User: The target is a putative transcriptional regulator with a cupin domain.

Target sequence: MSEQIRLIASRIKELREISEITVEALAAELKISEEAYRSYESGETDIPVSFLYQIANKFNVELSAIITGDAPKLHTYQLVRDGKGVSVERREHYKYHSLAYNFVGKKAEPFIVTVEPEASDSPVHFNSHKGQEFNYIIEGTLKIIINGRELVMNEGDSVYFDSSASHGMKAMNGKKARFLAIIL

Starting binder: EYEYQYRLLQEGPSVVLPYFKEVDGELRNALLVLEPFEDENGNRRVKATVYVQDDDGNFRPVQEFSLLL

Backbone model:
């Protein structure tokens, strides 16, 4: 059986398991026997494209994502396990991992952001963008500078601000800081 | 949409599905092309070919396999 068929079967199994739906329930919804469904998930049998269209429709993913394994486009929900966010930007000081990379039609961009420690006198890298931002500190201590005002944030602290204001961040106390960012 | 695409495959036309593929940290344009055919035993199958746009803007095939129709 081709490696591509095994990979497709694995992606189908992952979609079902992430969605926490049983084989019995899903096969019934798709109007196929449980035996047929299990064979398509097994990686040991050929898979009809008609079944792949049913899966794409059920889970609101692009058929191309199921067939190719490239980042699926999700329309209803996207579960991201701890540490499994998609890296979308690599800057020296700010590492962004998207928590909704594959979700179609997002109204907010959720990220886990990691800020590595730097020398206390190193320059802060400022940004400005249209919209709003909510940050919640998960780990460490973060200094955020908004329009020249310094705010020191500890674990569990949050800030909501107009992101068109100039803003920059620095990890404090020689340790990395991690926070949830919701960008609107 | 999916019912229409599947009907097209059964009737013979190819289906072209554009998408984005991450290559070396960058998103690139990609195409999944589905082409129905009949194998030597008379089974209806679909050839799946993945194309990725290179730095010059040309689409290059990078993967090919087949599935049942």

Expert: Every structure and binding outcome here is computed, not measured.

User: Is F20M+K21R+Q63T likely to gain or lose affinity? Binder K21 forms a salt bridge with target D70, which F20 grazes, and Q63 brushes target Q4.

Expert: It is predicted to gain affinity and becomes the parent. R21 keeps the salt bridge, M20 stays peripheral, and T63 packs against target Q4. Arginine's broader charged group or the added packing may help, but no substitution is isolated.

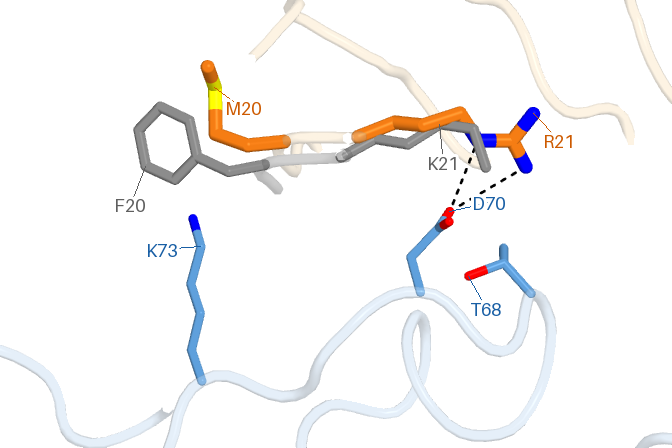
K21R and F20M near target T68, D70 and K73, with old side chains gray, new ones orange and target residues blue. Only one of the repeated predictions is pictured each time, with dashes for its possible hydrogen bonds; the discussion ignores those that don't recur across predictions.

User: Does Y19F make the binder less effective? Y19 lies against target S64, T68 and D70, hydrogen bonding to D70.

Expert: No, it is modelled as about equally effective, so the parent stays. F19 keeps the packing without the hydrogen bond, suggesting the hydroxyl is dispensable.

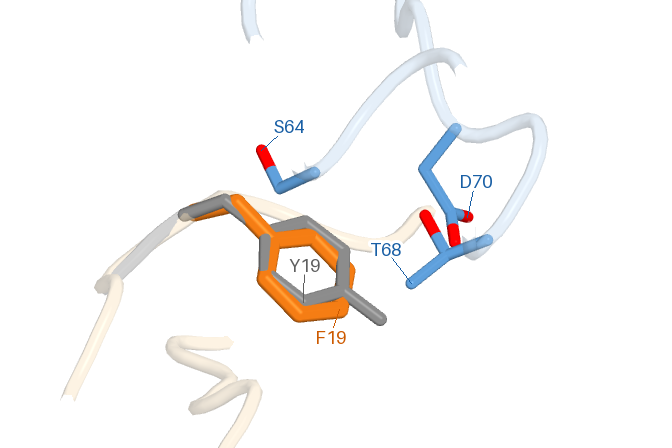
Y19F beside target S64, T68 and D70.

User: What would you expect from Y6F+L32I+L67P? Y6 touches target S50 and Y53; L32, target S64, I67 and T68; and L67, target I5 and V49.

Expert: Expect weaker binding; the parent stays. F6 adds target V49 and I32 keeps its partners, but P67 loses target I5. Binder L68 also loses its backbone hydrogen bond to target I47. Proline may distort this strand, though the other substitutions could contribute.

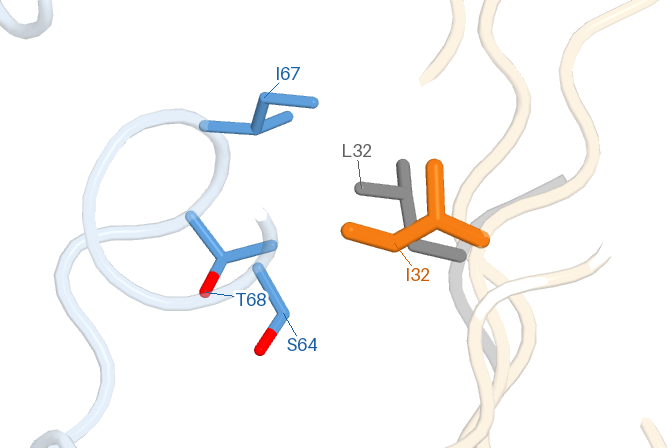
L32I beside target S64, I67 and T68.

User: Is T63S a downgrade from the parent? T63 rests against target Q4.

Expert: No, essentially a lateral move in the predictions, and T63 stays. S63 makes no lasting target contact, so that packing seems to matter little.

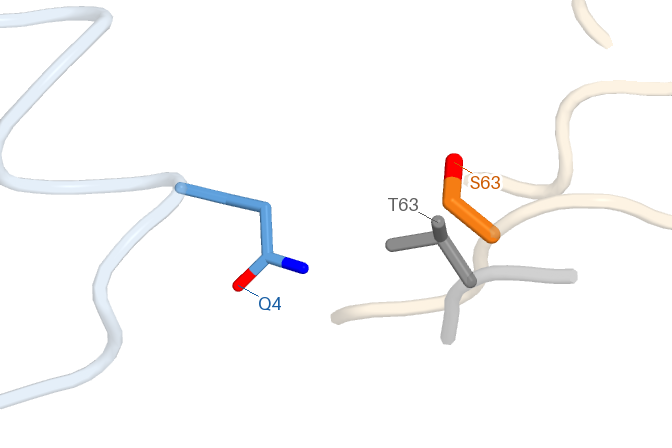
T63S near target Q4.

User: What does Y2N+E3A+Y19F do to affinity? Y2 touches target Y53, A56 and N57 and hydrogen bonds to target V61's backbone. E3 has no stable partner, and Y19 still bonds to target D70.

Expert: It raises predicted affinity, making this the parent. N2 packs against target Y53 and N57 and hydrogen bonds to N57, A3 stays uninvolved, and F19 retains only its packing. Since Y19F alone is neutral, the gain plausibly comes from the helix substitutions, perhaps the smaller polar side chain at position 2.

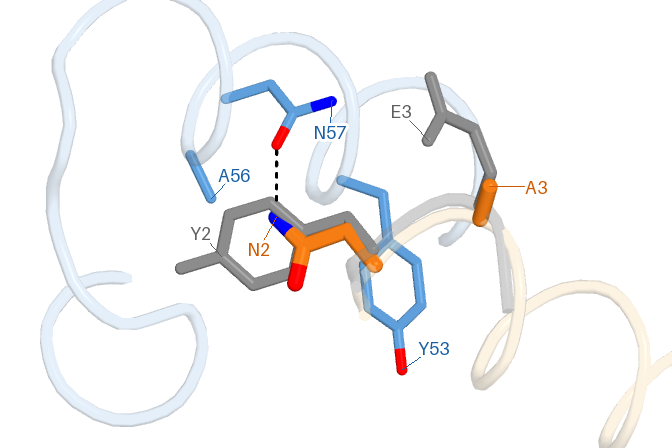
Y2N and E3A with target Y53, A56 and N57.

User: What is the effect of Q5F+Y6L+F65S? Q5 hydrogen bonds to target Y53, Y6 touches target S50 and Y53, and F65 sits against target Q4, I8 and I67.

Expert: Negative, and strongly so in the model; the parent stays. F5 meets target Y53 and L63 without the hydrogen bond, L6 keeps only target S50, and S65 only target Q4. Uncovering the target's isoleucines is probably costly, but the helix losses may matter too.

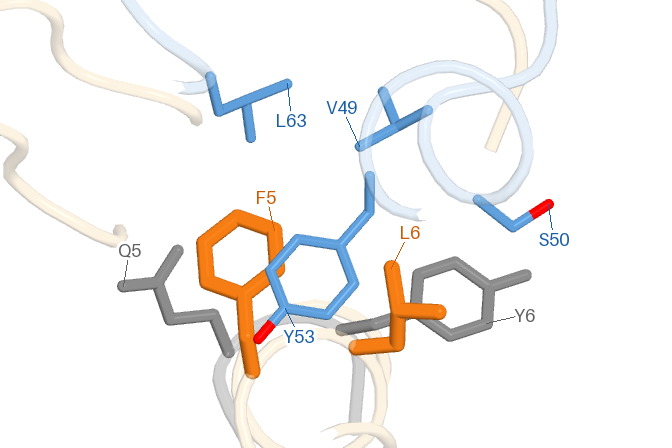
Q5F and Y6L with target V49, S50, Y53 and L63.

User: Is L17E+E26D+L67Q likely to gain or lose affinity? L17 touches target L63, L67 touches target I5 and V49, and E26 has no regular contact.

Expert: It is predicted to lose affinity and is set aside. E17 hydrogen bonds to target S64 but approaches the negative target E62, while D26 stays uninvolved. Q67 bonds to target I47's backbone as binder L68 loses its bond there. Charge repulsion and polar groups on hydrophobic patches may outweigh the new bonds.

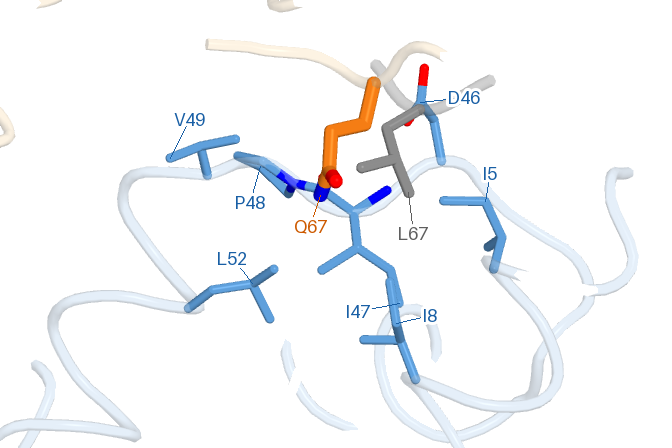
L67Q with target I5, I47, V49 and their neighbors.

User: Does L17G+E26N+L68F make the binder less effective? L17 covers target L63 and E26 is unengaged. L68 lies along target D46, I47 and P48, pairing its backbone with target I47 and V49.

Expert: Yes, far less effective by prediction, so the parent stays. Neither G17 nor N26 holds a target contact. F68 keeps the backbone pairing but stops packing against target I47, and binder N2 and Q5 lose their hydrogen bonds to target N57 and Y53. Glycine is a plausible culprit, removing packing and loosening a strand, but is not isolated.

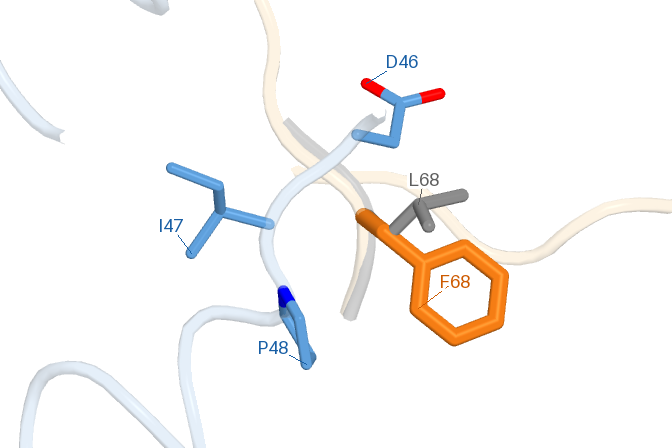
L68F beside target D46, I47 and P48.

User: What would you expect from N2H? N2 touches target Y53 and hydrogen bonds to target N57.

Expert: Expect roughly unchanged binding; N2 stays. H2 loses the hydrogen bond but adds packing against target A56, which may compensate.

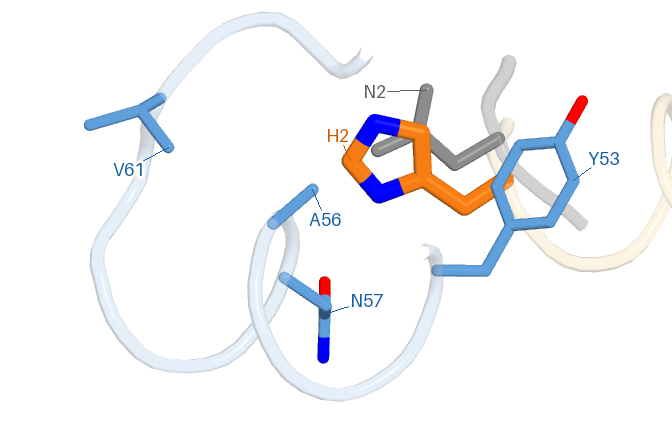
N2H with target Y53, A56, N57 and V61.

User: Should L27M count as a downgrade? L27 touches target P72 and Q78.

Expert: No, it is a predicted lateral move, and the parent stays. M27 gives up those contacts, suggesting they contribute little.

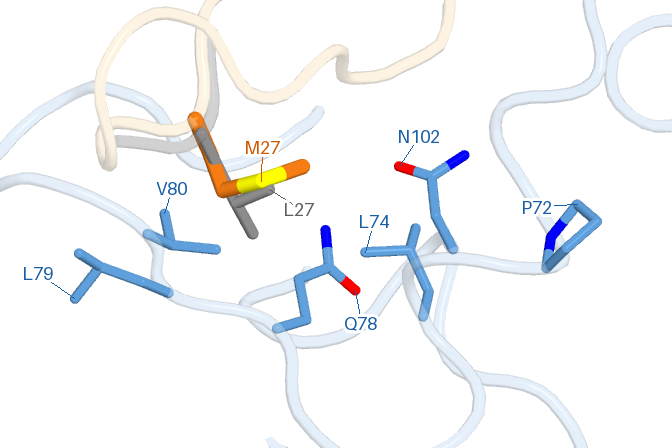
L27M with target P72, Q78 and nearby residues.

User: What does E1F+F19V+F65V do to affinity? E1 has no stable partner, F19 covers target S64, T68 and D70, and F65 covers target Q4, I8 and I67.

Expert: It sharply reduces predicted affinity and is not kept. The binder shifts: F1 reaches target Y53 and L63, V19 merely skims target E62 and S64, and V65 trades target I67 for I5. Binder N2 loses its contacts. Valines are probably too small to replace the rings, although F1 could also drive the shift.

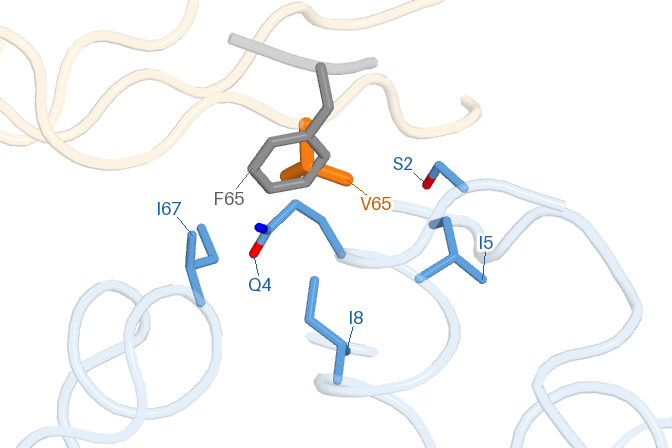
F65V with target S2, Q4, I5, I8 and I67.

User: What is the effect of R21D? R21 forms the salt bridge with target D70.

Expert: Negative, as modelled, so R21 stays. D21 puts a negative charge near target D70, likely turning attraction into repulsion.

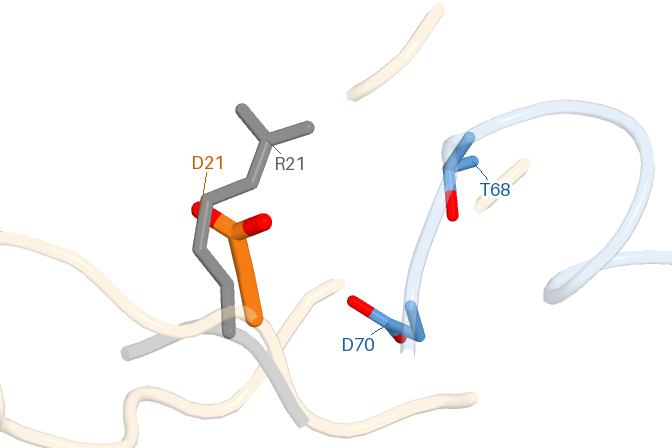
R21D near target T68 and D70.

User: Is R21P+L67M+L69F likely to gain or lose affinity? R21 pairs with target D70, L67 touches target I5 and V49, and L69 grazes target P48, V49 and S50.

Expert: A large loss is predicted, and the parent stays. P21 cannot form the salt bridge, M67 trades target I5 for L52, and binder Q5 loses its hydrogen bond to target Y53. F69 gains backbone bonds to target V49 and S50. The lost charge and a proline within a strand may dominate, though the effects cannot be separated.

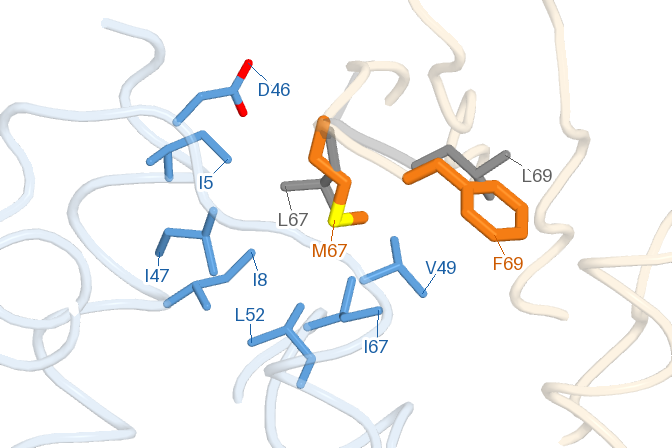
L67M and L69F with target I5, V49, L52 and their neighbors.

User: Does E26D+N29W+L34M make the binder less effective? E26 is unengaged, N29 brushes target K84, and L34 lightly touches target Y53, L63 and I67.

Expert: No, predicted binding is about equal, so the parent stays. M34 settles against target L63, while D26 and W29 lack lasting contacts. These positions appear peripheral.

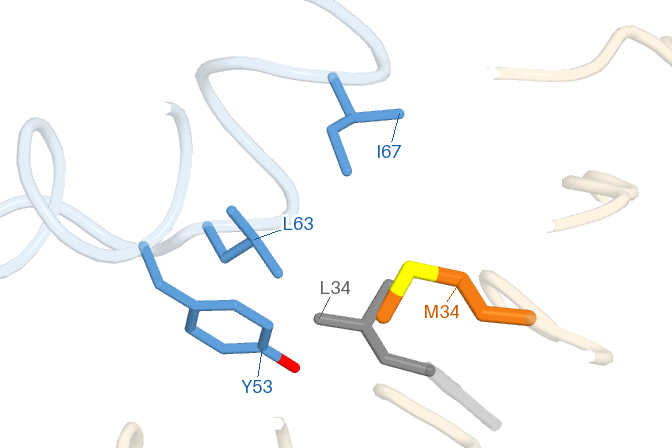
L34M with target Y53, L63 and I67.

User: What would you expect from P13E? P13 sits in a loop without consistent target contact.

Expert: Expect stronger binding, probably; this becomes the parent. E13 also has no steady partner. Binder Y6 gains packing against target V49, but the contacts do not clearly explain the improvement.

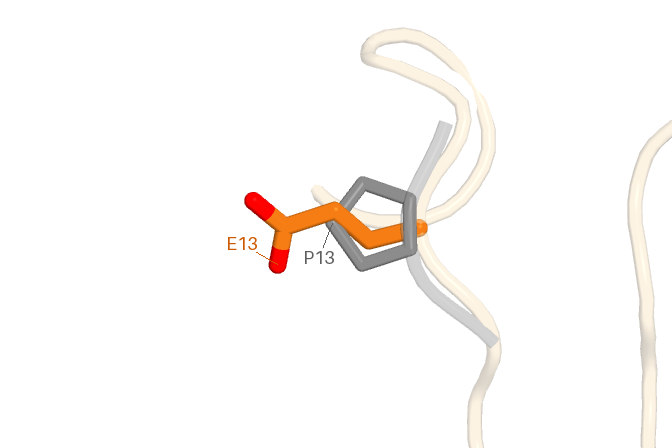
P13E, with no target residue close enough to draw.

User: Which design is best overall?

Expert: The one carrying Y2N+E3A+P13E+Y19F+F20M+K21R+Q63T. It is predicted to bind far better than the start, with a confidently modelled interface.

Final binder: ENAYQYRLLQEGESVVLPFMREVDGELRNALLVLEPFEDENGNRRVKATVYVQDDDGNFRPVTEFSLLL

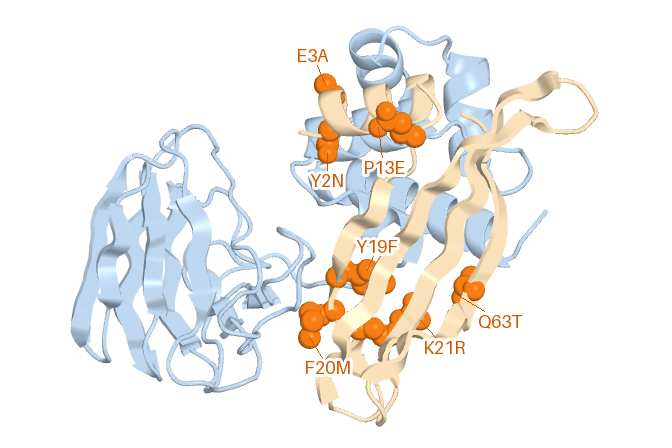
The final complex, with the target pale blue, the binder pale orange and substituted side chains as orange spheres.

User: What does this target want from a binder?

Expert: The predictions favor hydrophobic packing with polar support. Aromatic rings suit binder position 19, over target S64 and T68, and position 65, against target I8 and I67. Leucines suit position 17, on target L63, and position 67, on target I5 and V49, beside binder L68's backbone pairing with target I47 and V49. Position 21 favors a positive charge facing target D70.

Around target Y53, the best design keeps binder Q5 and Y6, while position 2 accepts asparagine or histidine. It also retains L32 against target I67 and R45 paired with target D46. Glutamate is favored over proline at position 13, for unclear reasons.

The predictions disfavor a negative charge at binder position 21. With less certainty, since these substitutions come in combinations, they also argue against shrinking positions 19 or 65, placing proline or glycine in interface strands, and making positions 17 or 67 polar.